Designing an antibody against an acidic face of a Halobacteriaceae protein adenylyltransferase

How can an antibody grip a surface crowded with carboxylates? These groups hold water tightly, and burying them is costly unless a positive charge or hydrogen-bond donor takes the water's place. The site on this protein adenylyltransferase from Halobacteriaceae, possibly one domain of a larger protein, sets acidic loops and strands beside a partly hydrophobic helix. All structures and changes in binding here come from computation, with none measured in an experiment.

Target sequence: MGDAEAIRTELAALKSELEGEYPIRDLGVFGSYARDEQGPESDLDVLVTFDRPVSLFELVRLENEISDRLDRDVDLVTRESLKPRIRSAVDEDVVYV

Starting antibody Fv: VH: QVQLQESGPGLVAPSQSLSITCTVSGFSLSIFHVNWVRQPPGKGLEWLGMIRSNGRTAYNSALKSRLSISKDNSKSQVFLKMNSLHTDDTARYYCARAYKFRLDYWGQGTTLTVSS VL: DIVLTQSPASLSASVGETVTITCRASGNIGNKLAWYQQKQGKSPQLLVYYASTLADGVPSRFSGSGSGTQYSLKINSLQPEDFGSYYCQHYRYKSGTFGGGTKLEIK

Predicted complex (target, then binder):
Amino acid sequence: MGDAEAIRTELAALKSELEGEYPIRDLGVFGSYARDEQGPESDLDVLVTFDRPVSLFELVRLENEISDRLDRDVDLVTRESLKPRIRSAVDEDVVYV
Amino acid sequence: QVQLQESGPGLVAPSQSLSITCTVSGFSLSIFHVNWVRQPPGKGLEWLGMIRSNGRTAYNSALKSRLSISKDNSKSQVFLKMNSLHTDDTARYYCARAYKFRLDYWGQGTTLTVSS
Amino acid sequence: DIVLTQSPASLSASVGETVTITCRASGNIGNKLAWYQQKQGKSPQLLVYYASTLADGVPSRFSGSGSGTQYSLKINSLQPEDFGSYYCQHYRYKSGTFGGGTKLEIK
């Protein structure tokens, strides 16, 4: 069982739990964990979309909760925060859970 | 506006314990993590540890046996305790807020001198 | 654990010169590197995060670059207020290691 596969499975379970607290539409992994290029020190890049706008504090809380549950560094990124060129590359890279 | 301010005893004898309080304002300890960093006179920055918004802690492995970080969210205070002080623990002690892989706000620091 | 090695440990330069400070990581840290400036007798202040993003209020004469294991901070056209110490940091979930620092002094 690959480290990236185990993390995606755990993230899927978290999505189900967190949908009761946050208006999450999509949640996915991109970057090194999506490409199986992660090293021991790699952070987990997570793309999120919401059914409605959320505050900065809600984003910080959500990022912290995912990071604490997975016991690892998480960089939670909204699709809207990505520059258009980067957004296209992320869309091709992302593995949704 | 985000602020952090450290307060501590200033001077302590060797083998005693240090207790420093970081009082924060302009943000919630239930949302943001806080780190402790020290700097011996004329030397570089040394990360001591952190307390996450949920209360979990992590410590510099070289100092872990002597460190304890705790907080009181309702008082907006974070506490650093260090036991079995040596003269090498003489330093300026800082608390700092963490946000997205960086320490974006720092206190002014408080100086601890460990001397007989 | 990640170790950050800064070089040089100290550097003398004149106002108007351009200097570069380096930070090497013992393993790939992606873009999760921050730079801090500390003027004599003051607290550190954030300059750069995510390797190359300037913090608010930081003059454009500062720039960060690098990826993987090698990172640089460049200061164009040094001003008197730029003299002091500079630190890189890799902050992560359970650690926040600093580089050894670079002291930038007026020549």

Numbering runs sequentially along each chain and follows no antibody scheme. Antibody residues are marked VH or VL, and unmarked residues belong to the target.

At the start, VH CDR-H1 lies against the helix at F57, V60, R61 and N64, while CDR-H2 meets S67 and D68. CDR-H3 reaches from V60 and E63 to the stretch from D73 to L76. VL faces the acids E41, D43, D71, D73 and D75. Each round mutates the incumbent, the best design so far, and is judged against it.

1. What follows from H to Y at VH position 33, in CDR-H1, together with Y to L at VH position 99, in CDR-H3? The pair is predicted to strengthen binding and becomes the incumbent. VH H33 packs against N64 and hydrogen-bonds to it, whereas the longer tyrosine keeps the packing and bonds to D68 instead. VH L99 rests on V60, as the tyrosine there did. A hydroxyl suits a carboxylate and leucine suits valine, but the round cannot divide the credit.

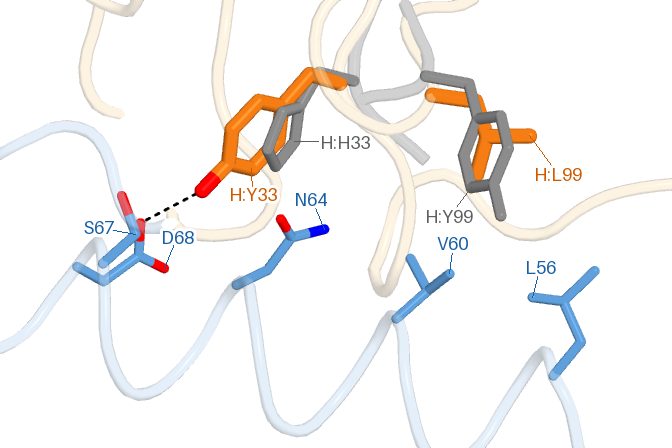
VH H to Y at 33 and Y to L at 99 near V60, N64 and D68, with old side chains gray, new ones orange and target residues blue. Here and below, any dashes link polar atoms that lie close in one sampled model; the discussion ignores those that don't recur across predictions.

2. How does R to H at VH position 52, in CDR-H2, fare? It is predicted to weaken binding greatly, and the incumbent stays. VH R52 hydrogen-bonds to S67 and forms a salt bridge with D68, while the variant has no reliable docked structure. Histidine is shorter and mostly neutral, but without a dependable model the cause remains open.

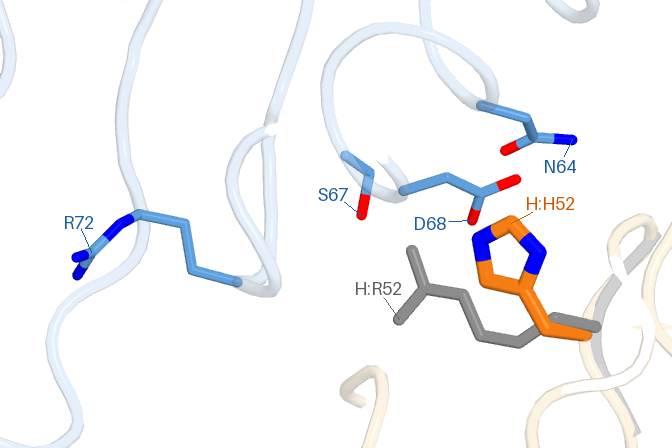
VH R to H at 52, laid onto the earlier design's pose, near N64, S67, D68 and R72.

3. What about I to L at VH position 31 with Y to D at VH position 33, both in CDR-H1? Predicted binding weakens sharply, so neither is kept. In the incumbent, VH I31 packs against R61 and bonds to N64 through its backbone, and VH Y33 bonds to D68. The variant cannot be placed with confidence. An aspartate facing D68 could be repelled, although the leucine may also contribute.

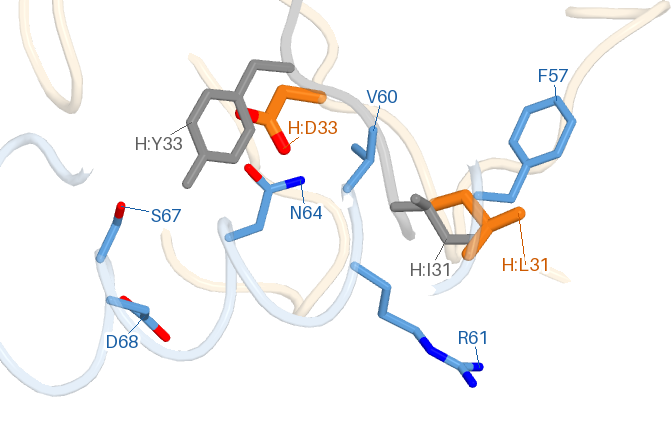
VH I to L at 31 and Y to D at 33, with V60, R61, N64 and D68.

4. What happens with R to N at VH position 52 and K to I at VL position 32, in CDR-L1? Together they are predicted to weaken binding severely and are dropped. No trustworthy complex emerges. Besides VH R52's links to S67 and D68, the pair removes the charge with which VL K32 bridges D43, D45 and D75. A hydrocarbon among those acids is a plausible liability, but its effect is not isolated.

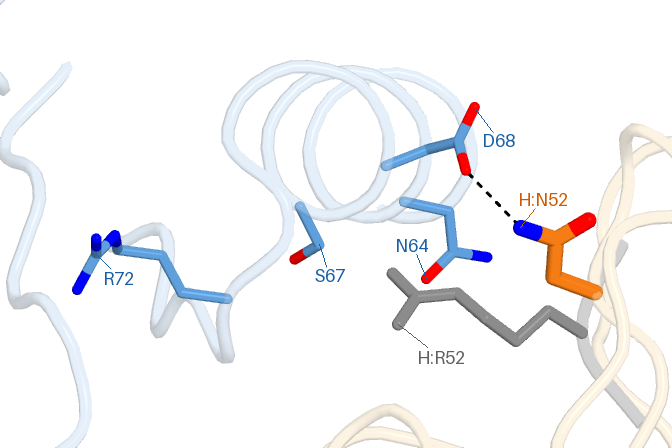
VH R to N at 52, with N64, S67, D68 and R72.

5. Where does R to P at VH position 52 lead? Binding is predicted to stay about the same, and the incumbent remains. Proline only grazes D68, giving up the arginine's salt bridge and its bonds to S67. Meanwhile, VH Y33 gains a hydrogen bond to the N64 backbone, and the backbone of VH N54 gains one to D68. These may compensate. The arginine's charge thus appears dispensable, so its loss alone cannot explain round 2.

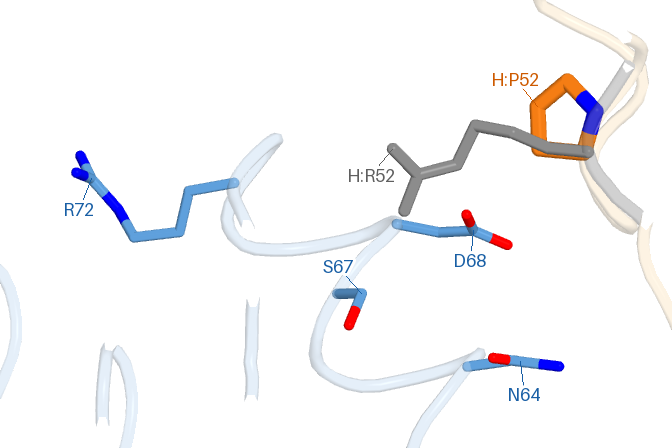
VH R to P at 52, beside N64, S67, D68 and R72.

6. What comes of K to M at VH position 100, in CDR-H3, with Y to D at VL position 93, in CDR-L3? The combination is predicted to weaken binding greatly and is discarded. VH K100 bridges E63 and D75 and bonds to the L76 backbone, which methionine cannot do. VL Y93 bonds through its backbone to D73, so an aspartate there would put like charges close together. Either change could be responsible, and the variant's placement is too uncertain to tell.

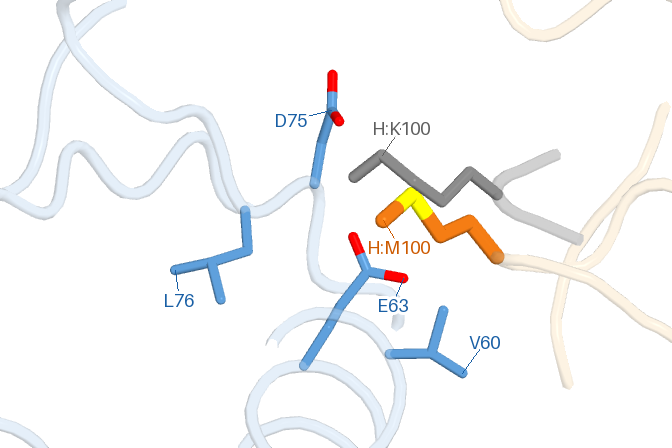
VH K to M at 100, with V60, E63, D75 and L76.

7. How do Y to I at VL position 50, in CDR-L2, and Y to P at VL position 93 affect the design? They are predicted to weaken binding, leaving the incumbent in place. VL Y50's hydrogen bond to D75 disappears, and isoleucine finds no lasting contact. VL P93 packs against D73 but loses the backbone bond, as fits a residue with no amide hydrogen. Both mutations strip a donor from an acidic patch, which may explain the decline.

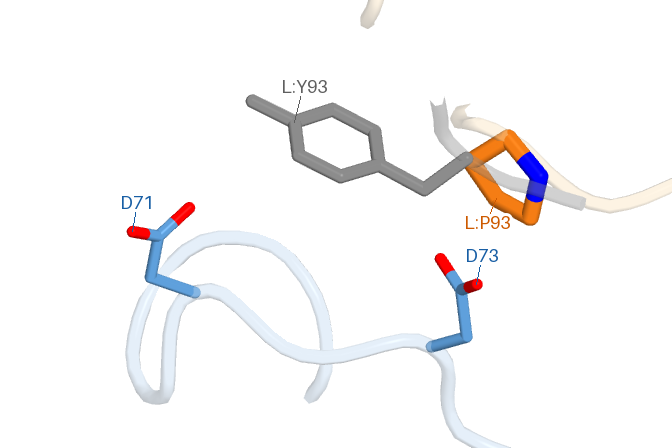
VL Y to P at 93, beside D71 and D73.

8. What does Y to T at VH position 33 do? It is predicted to weaken binding and is not carried forward. Threonine keeps a hydroxyl but makes no stable contact, losing the tyrosine's packing on N64 and bond to D68. VH S53 and VH N54 pick up hydrogen bonds to those residues, apparently without making up the loss. Reach seems to matter here as much as the functional group.

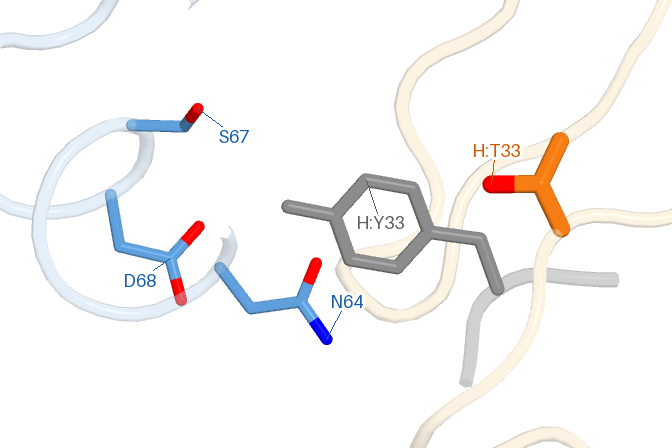
VH Y to T at 33, with N64, S67 and D68.

9. What results from F to Q at VH position 32, in CDR-H1, and R to K at VH position 56, in CDR-H2? Predicted binding weakens drastically, and the incumbent holds. VH F32 covers F57 and V60, and VH R56 forms a salt bridge with D71, but the variant's contacts cannot be reliably modelled. Lysine preserves the charge, whereas glutamine puts a polar amide against a hydrophobic patch, making it the likelier culprit.

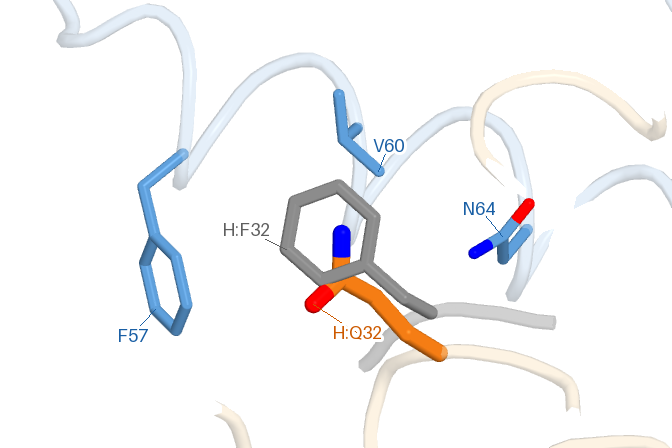
VH F to Q at 32, near F57, V60 and N64.

10. How does the design respond to Y to L at VL position 93? This mutation is predicted to strengthen binding and joins the incumbent. Leucine retains the tyrosine's backbone hydrogen bond to D73 and adds packing against R72 and D73. Even charged residues have carbon stems, and leucine probably fits these better than the ring does. The gain comes despite VH R52 losing its bonds to S67.

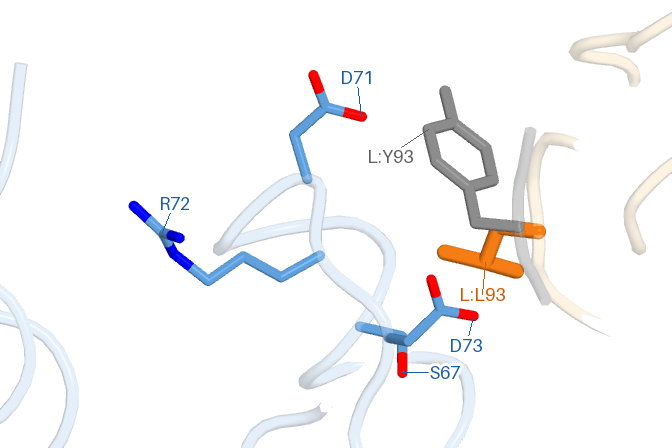
VL Y to L at 93, with S67, D71, R72 and D73.

11. What is the effect of K to R at VH position 100? It is predicted to weaken binding, so lysine stays. Arginine keeps the salt bridge to E63 and the bond to the L76 backbone but loses the bridge to D75. Lysine's compact tip may serve all these partners at once more easily than a broad, flat guanidinium group can.

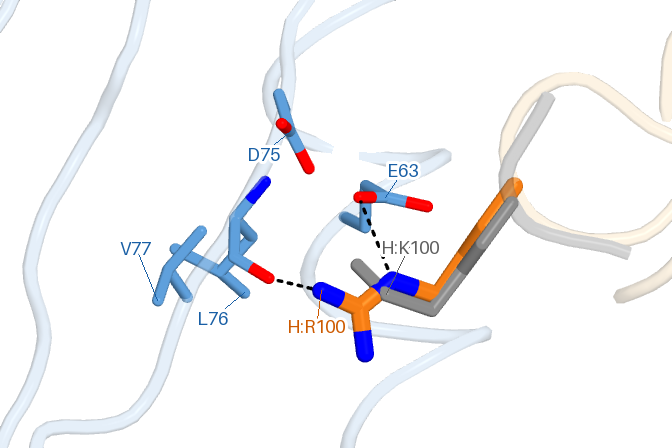
VH K to R at 100, among E63, D75, L76 and V77.

12. What about I to E at VH position 31? Binding is predicted to weaken greatly, and the mutation is rejected. Glutamate preserves isoleucine's packing on R61 and backbone bond to N64, and even adds a salt bridge to R61. The contacts do not explain the result. One possibility is that a negative charge near this acidic target costs more than the bridge repays.

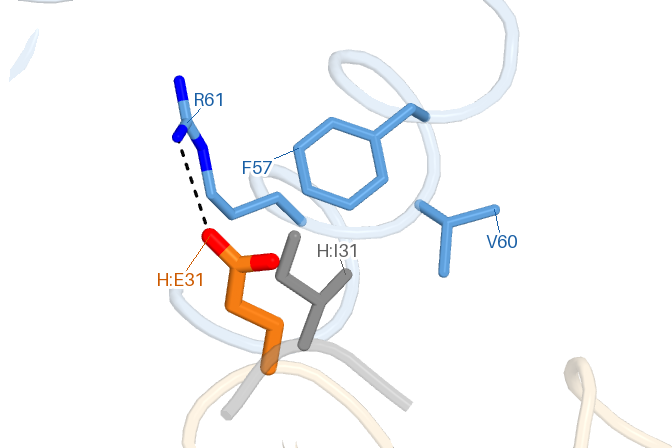
VH I to E at 31, near F57, V60 and R61.

13. What happens when K to R at VH position 100 accompanies F to K at VH position 101, also in CDR-H3? Predicted binding is essentially unchanged, and the incumbent is retained. VH R100 again lacks the D75 bridge. VH F101 lies across D73, V74 and D75, while its replacement forms a salt bridge with D73 and bonds to the V74 backbone. Comparison with round 11 suggests that this lysine offsets the arginine's cost, though it is never tried alone.

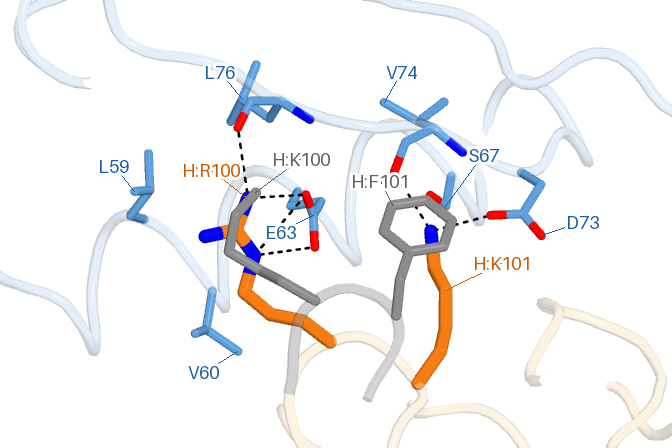
VH K to R at 100 and F to K at 101, with E63, D73, V74 and L76.

14. How do R to K at VH position 56 and T to A at VH position 57, both in CDR-H2, fare? They are predicted to strengthen binding, and both enter the incumbent. VH R56's salt bridge to D71 is lost, and neither new residue touches the target consistently, nor does the old threonine. VL L93 gains packing on S67, but the contacts offer no clear explanation. Lysine's acceptability here adds to the suspicion of glutamine in round 9.

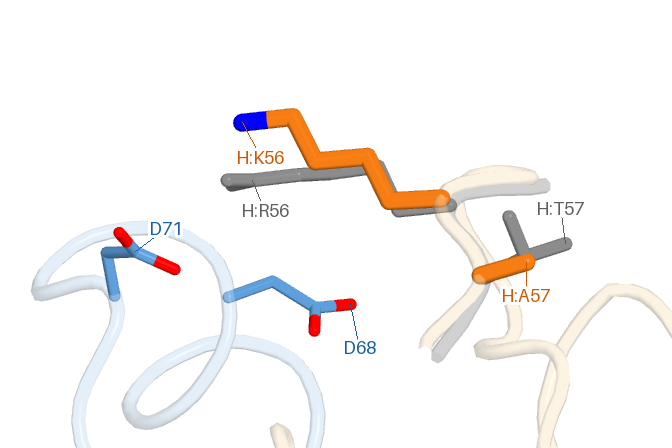
VH R to K at 56 and T to A at 57, with D68 and D71.

15. What follows from I to R at VL position 29 and K to R at VL position 32, both in CDR-L1? The pair is predicted to weaken binding and is set aside. VL I29 merely brushes D43, and its replacement gains a salt bridge to E41, while VL I2 and VL R92 lose their packing on that residue. VL R32 keeps the lysine's bridge to D43 but loses those to D45 and D75. Added positive charge may not help when it disturbs existing contacts.

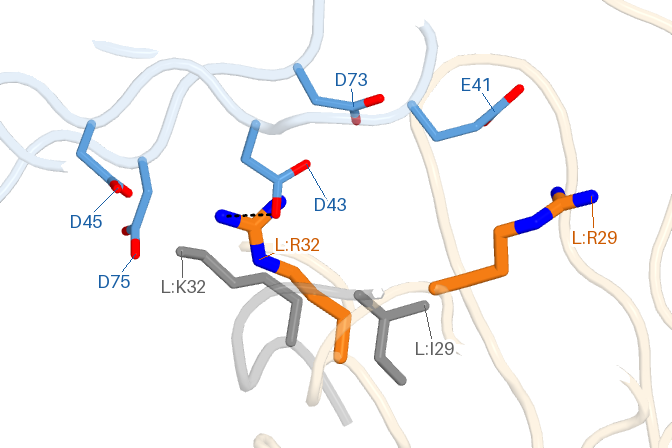
VL I to R at 29 and K to R at 32, with E41, D43, D45 and D75.

16. What comes of K to R at VL position 32 with K to F at VL position 94, in CDR-L3? A large weakening of binding is predicted, and the incumbent stands. This time VL R32 keeps the bridges to D43, D45 and D75, though it no longer packs on D75. VL F94 hardly reaches D71, where the lysine forms a salt bridge. Leaving that acid without this partner may be costly, but the two effects are not separated.

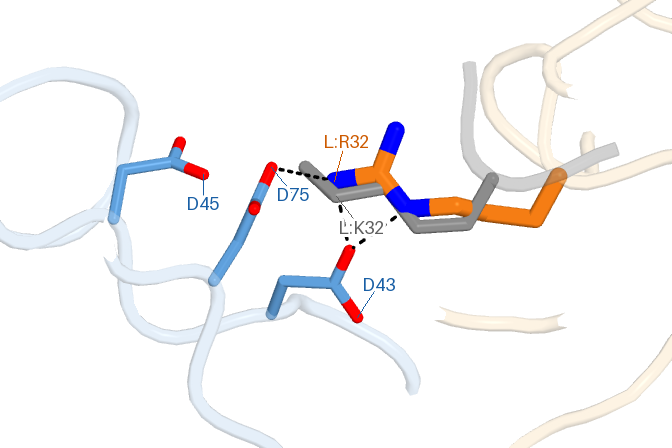
VL K to R at 32, beside D43, D45 and D75.

17. What does K to R at both VH position 100 and VL position 32 do? It is predicted to weaken binding, so both lysines remain. VH R100 bridges E63 and D75 here but loses the bond to the L76 backbone. VL R32 keeps D43 and trades D45 and D75 for D73, while VH F101 loses packing on V74 and D75. The bulkier arginines seem to rearrange a network that lysines fit better.

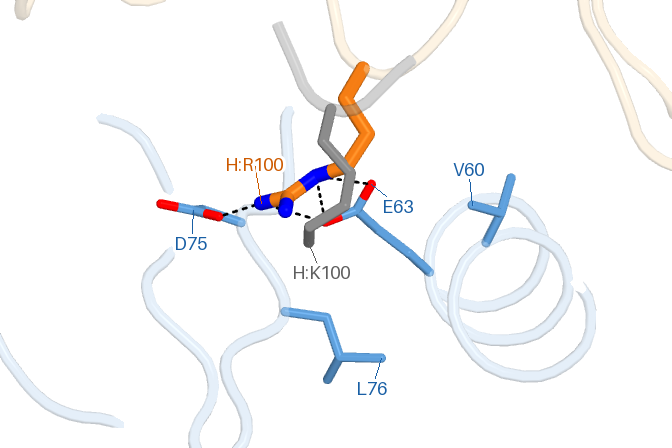
VH K to R at 100, with V60, E63, D75 and L76.

The best design is the incumbent from round 14. It carries H to Y at position 33, R to K at 56, T to A at 57 and Y to L at 99 in VH, plus Y to L at 93 in VL. Its interface is modelled with confidence, and it is predicted to bind far more strongly than the starting antibody.

Final antibody Fv: VH: QVQLQESGPGLVAPSQSLSITCTVSGFSLSIFYVNWVRQPPGKGLEWLGMIRSNGKAAYNSALKSRLSISKDNSKSQVFLKMNSLHTDDTARYYCARALKFRLDYWGQGTTLTVSS VL: DIVLTQSPASLSASVGETVTITCRASGNIGNKLAWYQQKQGKSPQLLVYYASTLADGVPSRFSGSGSGTQYSLKINSLQPEDFGSYYCQHYRLKSGTFGGGTKLEIK

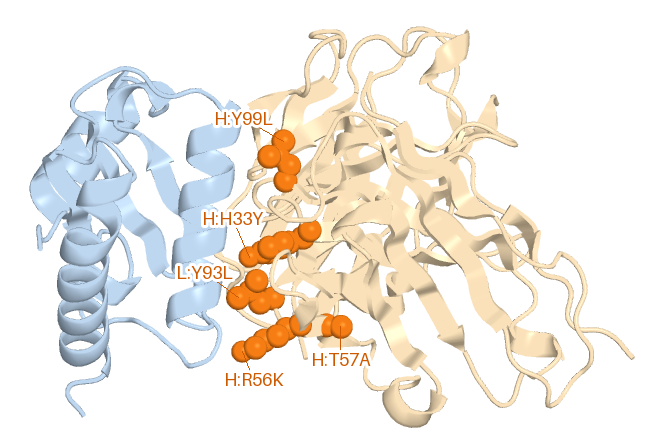
The final complex, with the target pale blue, the antibody pale orange and side chains that differ from the start as orange spheres.

What does this target want from a binder? At the acidic cluster, the predictions favor well-placed positive charges: VH K100 among E63, D75 and the L76 backbone, VL K32 among D43, D45 and D75, VL R92 at D43 and D73, and VL K94 at D71. VL Y50 adds a hydroxyl for D75, and VH F101 covers D73 to D75, where lysine also looks workable. Along the helix, they favor hydrophobic side chains at VH positions 31, 32 and 99, against V60 and R61, and a tyrosine at VH position 33 that spans N64 and D68. At VL position 93 they favor leucine, which packs on R72 and D73 while keeping its backbone bond. Several of these preferences rest on paired mutations or modelled contacts alone.

The predictions discourage new acidic residues, a short side chain at VH position 33, histidine at VH position 52, and the removal of donors facing D73 and D75. They also caution against treating arginine as interchangeable with lysine at VH position 100 or VL position 32. Even on this acidic surface, predicted binding appears to depend more on how a side chain fits than on whether it adds a salt bridge.